# Nanobody variants against an MSBL1 antitoxin

Target, an antitoxin from candidate division MSBL1 (possibly one domain of it): MSETVERGGEIRKDPNICDGAPVVEGTRTRVLDIVIAFEHEGLSPDEIVDRYPQLDLGDVHSALSYYYKNVEEIKEALRKKDELWAEK

Starting nanobody, numbered sequentially along the chain: EVQLVESGGGLVQTGGSLRLSCTASGSISSFNVMGWYRQVPGTQYELVAGIFRGGIIAYEDSVKGRFTISRDNAKNTLYLQMNSLKPEDTGMYYCAGFNMRLITLSWGQGTQVTVSS

Folding the sequences together gives this model.
């Protein structure tokens, strides 16, 4: 029913996209991808936008806001990724 | 490993102010993000304010313009200045820090804030 025309910068979970991981709405870019780029690679929001042409600054800031609000979820996502690497 | 201890809570009237402090047993620069979270017992935690290592700050909509997060790396302390307090700000306030390298989330014990009408 919702004909929501524009919700730029929203974060969405869809089981058919990235196994339901949070993504920037309208894209396949995971919040986790943005978190890793920001925190591990040290990229600024502007540099992230340069690397992901489908995103704007609002999208990057929405992903970072999701991260703050859901730190436990992001921690668990990182632990799962780290477990895949634990065997060296 | 890094312990966080909150202080500064208390009872205050509507419209009043409080300043919360969160002192770390080690360097707060090790945290990728630190923040203040609050909870009414029996509910989920809600983010109040967060600050990234690089200084980017986010606030929950209901506190924007009233609350200010800041930190002092030399004192290993995170602050939350709370102005124009409302009864709905009542809750237990927790300081938290996330270290992405170690994939650890540290929480303080909490400090109670009670806003009377």
């Amino acid at each position: 029913m919702s004909e929501t025309v524009e919700r730029g910068g929203e974060i969405r979970k869809d089981p058919n996209i990235c196994d339901g991981a949070p993504v920037v709405e309208g894209t396949r870019t995971r919040v986790l991808d943005i978190v890793i780029a920001f925190e591990h690679e040290g990229l600024s929001p502007d540099e992230i936008v340069d690397r992901y042409p489908q995103l704007d600054l609002g999208d990057v800031h929405s992903a970072l806001s999701y991260y703050y609000k859901n730190v436990e979820e992001i921690k668990e996502a990182l632990r799962k990724k780290d477990e895949l690497w634990a065997e060296k | 490993e890094v312990q966080l201890v909150e202080s500064g809570g208390g009872l205050v009237q509507t419209g009043g102010s409080l300043r919360l402090s969160c002192t770390a047993s080690g360097s707060i620069s090790s945290f990728n993000v630190m923040g203040w979270y609050r909870q009414v017992p029996g509910t989920q935690y809600e983010l109040v304010a967060g600050i990234f290592r690089g200084g980017i700050i986010a606030y929950e909509d209901s506190v924007k313009g009233r609350f200010t997060i800041s930190r002092d790396n030399a004192k290993n302390t995170l602050y939350l200045q709370m102005n124009s307090l409302k009864p709905e700000d009542t809750g237990m306030y927790y300081c938290a820090g996330f270290n992405m390298r170690l994939i650890t989330l540290s929480w303080g014990q909490g400090t109670q804030v009670t806003v009377s009408s």

Every structure and every gain, loss or tie described here was computed, not measured.

## Lysine in place of Asn32

The starting design served as the first reference. Its CDR1 residue Asn32, which hydrogen-bonded to target Glu39, became lysine. Predicted affinity was far lower, and no reliable pose emerged. Despite its complementary charge, lysine may have been too long for this site.

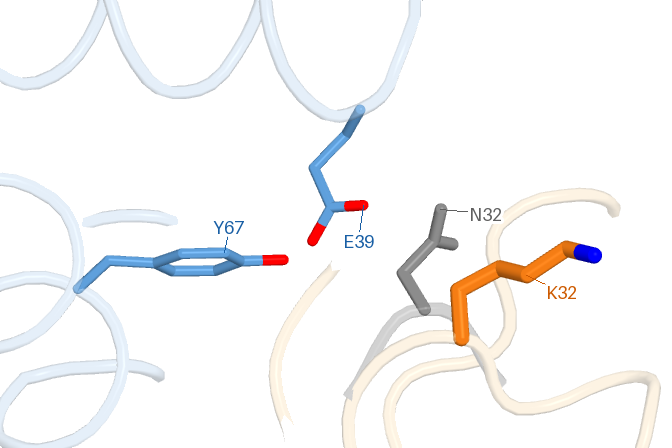
Lysine in place of Asn32, overlaid on the earlier pose near target Glu39 and Tyr67, with the old side chain gray, the new one orange and target residues blue. Dashes in these pictures mark polar contacts in a single prediction; the text follows the consensus of the predictions, so the two can differ.

## Leucine in place of Ile56 and Ile57, phenylalanine in place of Met100

In CDR2, Ile56 lay against target Phe38 and Pro45, while Ile57 grazed Tyr68. In CDR3, Met100 touched target Ile36, Glu39 and Leu78. The predicted effect was favorable, and this variant became the reference.

Leu56 kept a backbone hydrogen bond to target Tyr68 but lost the packing, and Leu57 stayed peripheral. Phe100 additionally reached target Val35 and His40. The ring plausibly filled that patch better, though the changes were not separated.

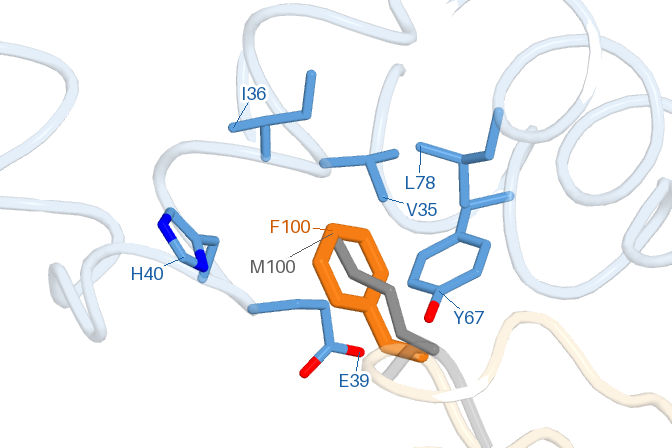
Phenylalanine in place of Met100, with target Val35, Ile36, Glu39, His40 and Leu78.

## Isoleucine in place of Leu57

Leu57, which only brushed target Tyr68, reverted to isoleucine. By the model's reckoning, this variant bound about as well as the reference. Ile57 made no lasting contact, suggesting that the choice mattered little. Leucine stayed.

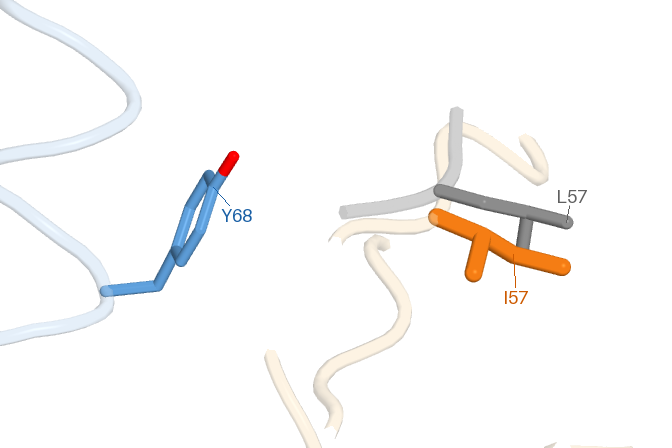
Isoleucine in place of Leu57, with target Tyr68.

## Isoleucine in place of Leu102 and Leu105, glycine in place of Thr104

In CDR3, Leu102 had no stable contact, Thr104 skimmed target Arg79, and Leu105 rested on Val71 and Glu72. Together the changes compromised predicted affinity. Ile102 grazed target Arg79, Gly104 lost touch, and Ile105 added Lys75. These contacts did not explain the decline, though glycine may have loosened the loop.

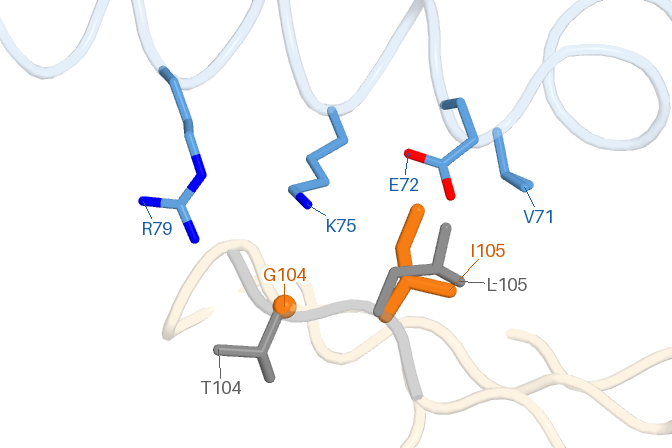
Isoleucine in place of Leu105 and glycine in place of Thr104, with target Val71, Glu72, Lys75 and Arg79.

## Isoleucine in place of Gly50

Gly50 in CDR2 had no persistent target contact. With isoleucine there, modelled binding was far worse. Ile50 met target Tyr68, but the binder lost Phe52's contact with Leu64 and Ile103's backbone hydrogen bond to Arg79. The added bulk probably shifted the nanobody.

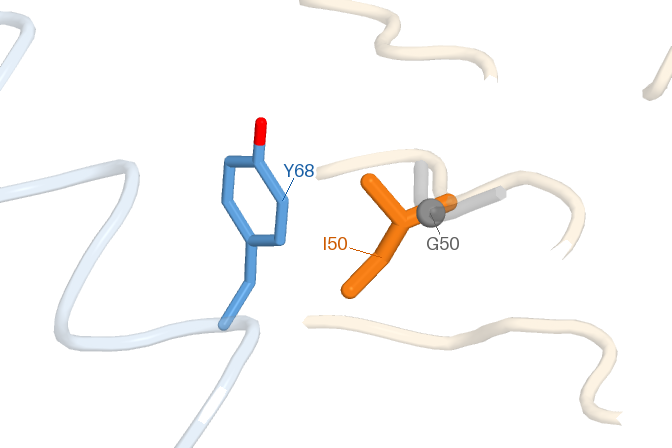
Isoleucine in place of Gly50, with target Tyr68.

## Histidine in place of Asn32, isoleucine in place of Phe100, glutamine in place of Leu102

Asn32 hydrogen-bonded to target Glu39, Phe100 covered the patch around Ile36, and Leu102 made no steady contact. The combination was a predicted setback.

His32 lost the hydrogen bond, Ile100 lost target Val35 and Ile36, and Gln102 remained unengaged. Either loss could have outweighed the binder's new contact between Leu105 and target Lys75.

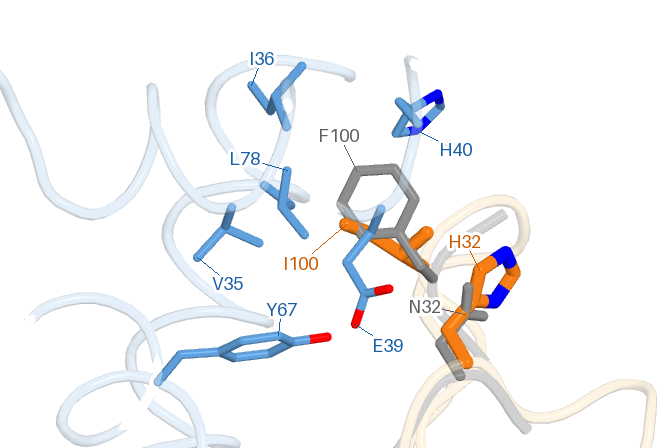
Isoleucine in place of Phe100 and histidine in place of Asn32, with target Val35, Ile36, Glu39, His40 and Leu78.

## Tyrosine in place of Asn32

Asn32, the partner of target Glu39, was changed alone. Computed affinity was lower than the reference's. Tyr32 leaned on Glu39 without hydrogen-bonding, suggesting that the short amide suited this carboxylate better than a ring did.

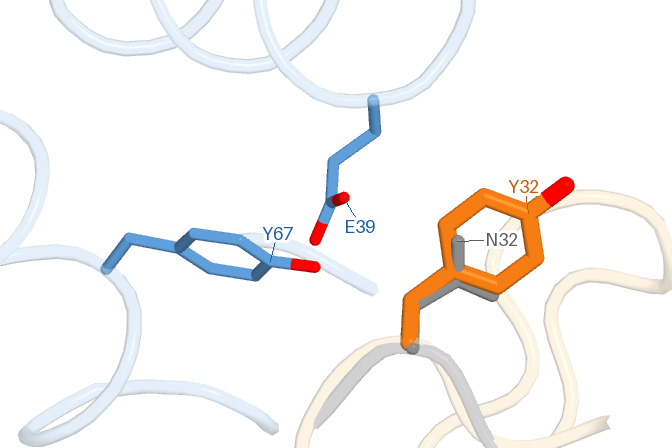
Tyrosine in place of Asn32, with target Glu39 and Tyr67.

## Tryptophan in place of Phe52

Phe52 in CDR2 sat among target Phe38, Leu64, Tyr67 and Tyr68. For tryptophan, the computed call was unfavorable. Trp52 gained hydrogen bonds to target Glu39 and, through its backbone, Tyr68, but lost Leu64 and Tyr67. The binder's Val33 also left Tyr67, so the larger ring probably crowded the site.

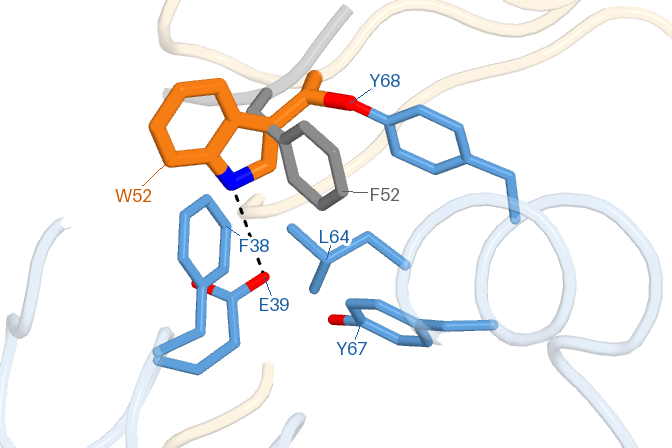
Tryptophan in place of Phe52, with target Phe38, Glu39, Leu64, Tyr67 and Tyr68.

## Arginine in place of Leu105

Leu105 lay against target Val71 and Glu72. The model rated the arginine variant a much weaker binder and could not place it confidently. A long, charged side chain may have suited Val71 poorly, even with Glu72 nearby.

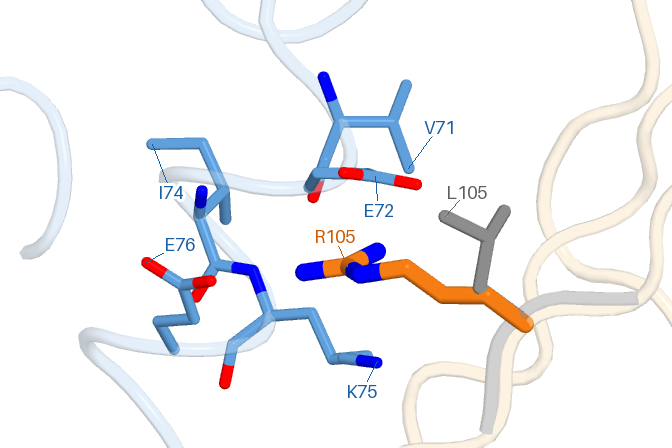
Arginine in place of Leu105, overlaid on the earlier pose near target Val71, Glu72 and Lys75.

## Tyrosine in place of Phe52, valine in place of Leu57, glutamine in place of Ile103

Phe52 occupied the target's aromatic cluster, and Leu57 brushed Tyr68. Ile103 touched target Lys75, Leu78 and Arg79, with a backbone hydrogen bond to Arg79. These changes sharply reduced predicted affinity and left the pose uncertain. Crowding at 52 or lost hydrophobic packing at 103 were possible causes.

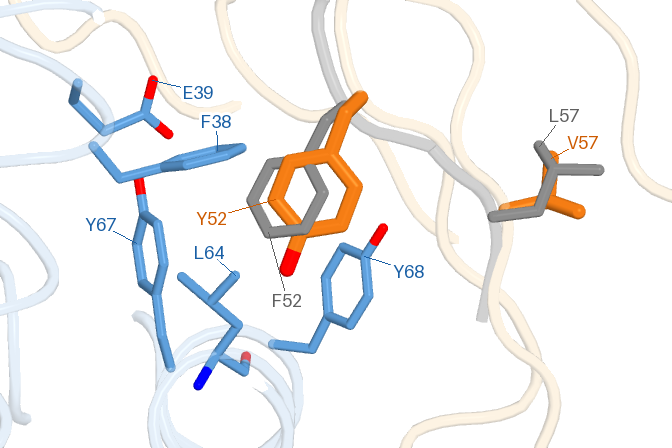
Tyrosine in place of Phe52 and valine in place of Leu57, overlaid on the earlier pose near target Phe38, Leu64, Tyr67 and Tyr68.

## Leucine in place of Phe100

Phe100 spanned target Val35, Ile36, Glu39, His40 and Leu78. With leucine, predicted binding was much worse, and no dependable pose was found. Hydrophobicity alone apparently did not suffice, and the ring's reach and shape probably mattered.

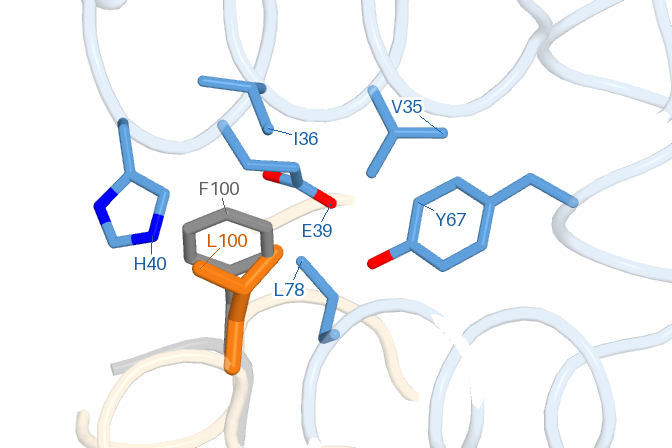
Leucine in place of Phe100, with target Val35, Ile36, Glu39, His40 and Leu78.

## Leucine in place of Asn32 and Val33, valine in place of Phe98

Asn32 bonded to target Glu39, and Val33 touched Tyr67 and Tyr68. Phe98 in CDR3 lay along target Tyr67, Val71, Lys75 and Leu78. The set was a large predicted setback, with no trustworthy pose. Removing the amide or the ring could have been responsible, but neither was isolated.

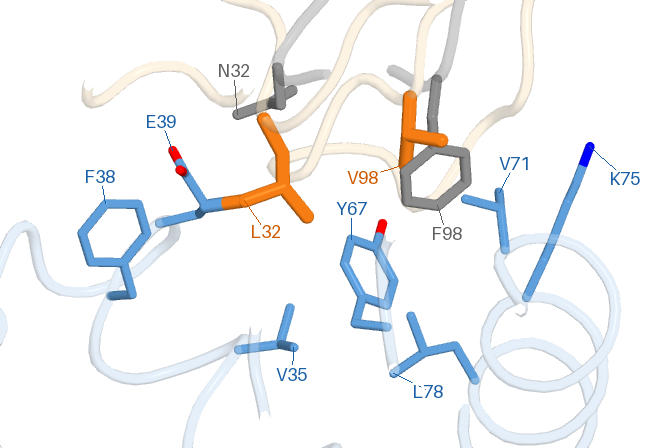
Valine in place of Phe98 and leucine in place of Asn32, with target Glu39, Tyr67, Val71, Lys75 and Leu78.

## Leucine in place of Val33

Val33, against target Tyr67 and Tyr68, was now changed alone. Predicted affinity was higher, making this variant the reference. Leu33 touched the same tyrosines, while the binder's Phe52 lost target Leu64. The contacts offered no clear explanation, though leucine may have fitted more snugly.

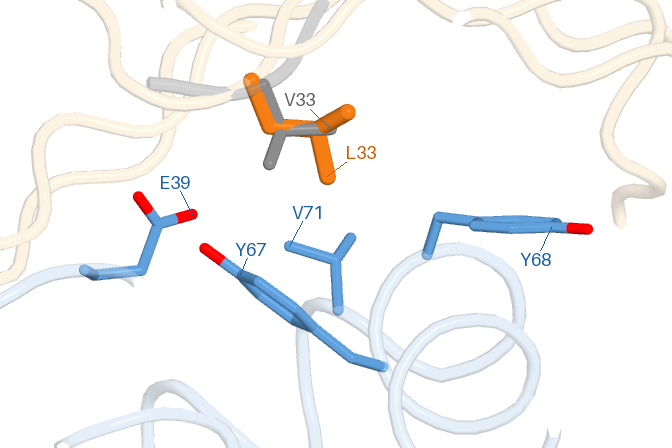
Leucine in place of Val33, with target Tyr67, Tyr68 and Val71.

## Glycine in place of Phe52

Phe52 still touched target Phe38, Tyr67 and Tyr68. Removing its side chain was computed to be favorable, and the change was carried forward.

Gly52 formed a backbone hydrogen bond to target Tyr68. The binder's Leu33 and framework Tyr37 reached target Val71, and its Arg53 hydrogen-bonded to the backbone of Phe38. The ring had probably held the surfaces apart, consistent with tryptophan's poorer showing.

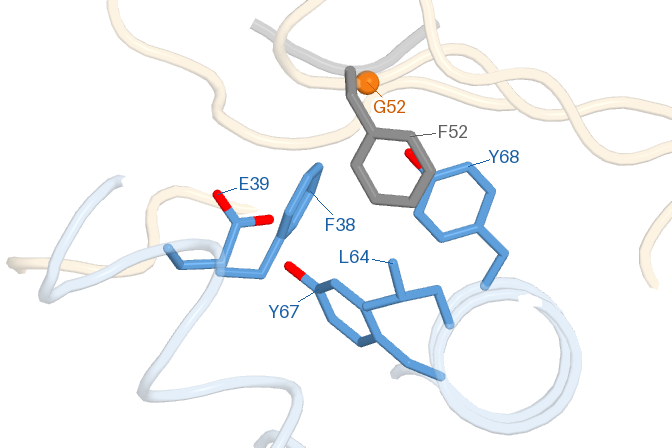
Glycine in place of Phe52, with target Phe38, Tyr67 and Tyr68.

## Threonine in place of Leu33, tyrosine in place of Arg53, isoleucine in place of Ala58

Leu33 touched target Tyr67, Tyr68 and Val71. In CDR2, Arg53 hydrogen-bonded to the target backbone at Phe38, Gly42 and Leu43, and Ala58 touched Tyr68. The model judged this variant far weaker.

Thr33 hydrogen-bonded to target Glu39 and Tyr67, and Ile58 added Ser65, but Tyr53 merely grazed Phe38. Target Val71 lost Leu33's and Tyr37's packing, and the binder's Leu56 lost its bond to Tyr68. The new contacts apparently could not compensate.

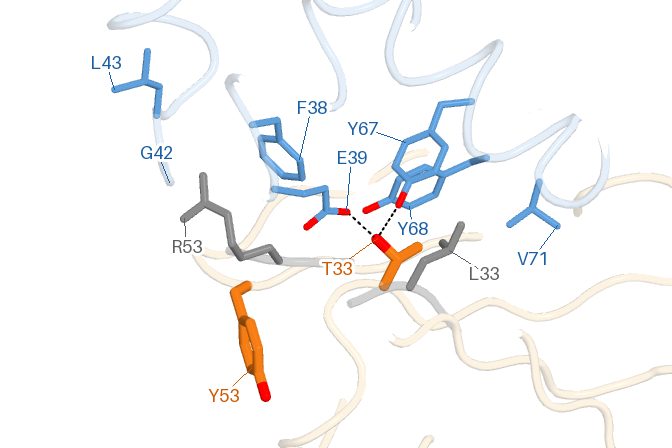
Tyrosine in place of Arg53 and threonine in place of Leu33, with target Phe38, Glu39, Gly42, Leu43, Tyr67 and Tyr68.

## Tyrosine in place of Leu33 and Ile51, valine in place of Arg53

Leu33 rested on target Tyr67, Tyr68 and Val71, Ile51 in CDR2 skimmed Tyr68, and Arg53 bonded to the backbone around Gly42. The changes severely compromised predicted affinity.

Tyr33 lost target Tyr67, Tyr51 made no lasting contact, and Val53 only leaned on Phe38. The binder's Gly52 and Leu56 both lost their bonds to Tyr68, suggesting that CDR2 had been displaced.

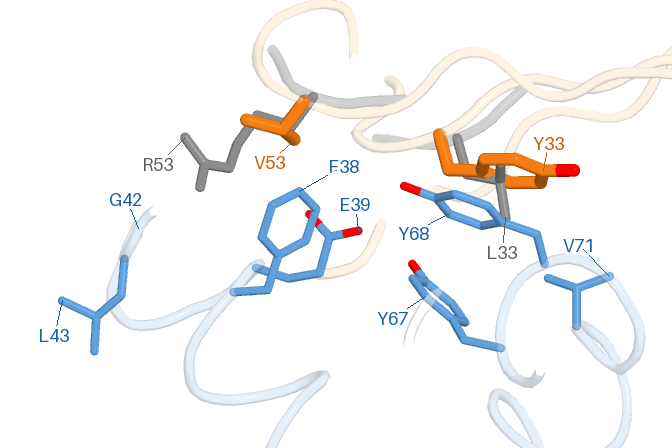
Valine in place of Arg53 and tyrosine in place of Leu33, with target Phe38, Gly42, Leu43, Tyr67 and Tyr68.

## Phenylalanine in place of Leu105

Leu105 touched target Val71 and Glu72. With phenylalanine, modelled binding was far worse. Phe105 kept both contacts, but the binder's Leu33 and Tyr37 left target Val71, and Gly52 lost its bond to Tyr68. The ring probably pushed the surfaces apart.

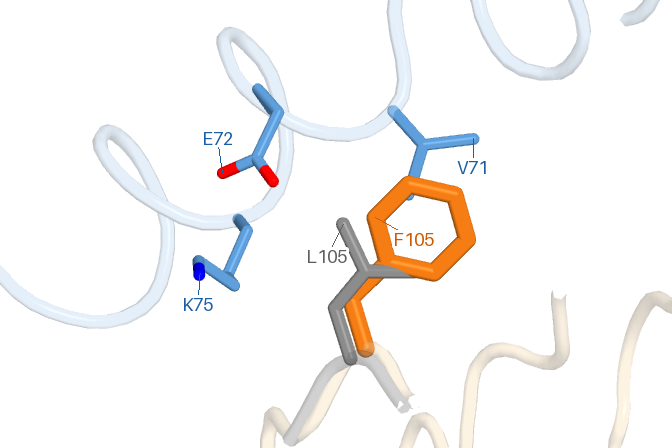
Phenylalanine in place of Leu105, with target Val71, Glu72 and Lys75.

## The final design and what the target favors

The best design carried Leu33, Gly52, Leu56, Leu57 and Phe100. It was predicted to bind far better than the starting nanobody, with a confidently modelled interface.

Final sequence: EVQLVESGGGLVQTGGSLRLSCTASGSISSFNLMGWYRQVPGTQYELVAGIGRGGLLAYEDSVKGRFTISRDNAKNTLYLQMNSLKPEDTGMYYCAGFNFRLITLSWGQGTQVTVSS

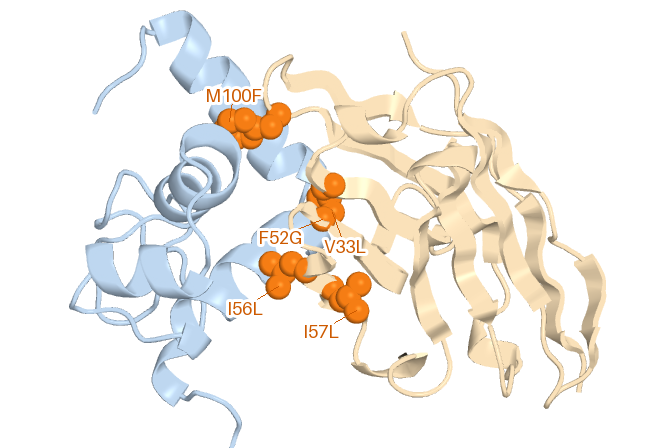
The final complex, with the target pale blue, the binder pale orange and side chains that differ from the start as orange spheres.

The predictions favored a close fit against the target helix bearing Tyr67, Tyr68 and Val71. On the binder, that meant leucine at 33 and 105 and glycine at 50 and 52, with the backbones of 52 and 56 hydrogen-bonding to Tyr68. Phenylalanine at 100 suited the patch around target Ile36, and asparagine at 32 suited Glu39.

The binder's Arg53 bonded to the backbone around target Gly42, while Phe98 and Ile103 covered Lys75 and Leu78. These looked worth keeping, although each was changed only in combination.

The predictions argued against bulk at binder positions 50, 52 and 105, leucine at 100, and lysine at 32 or arginine at 105 despite nearby target glutamates. New contacts tended not to help when they came at the cost of the surrounding fit.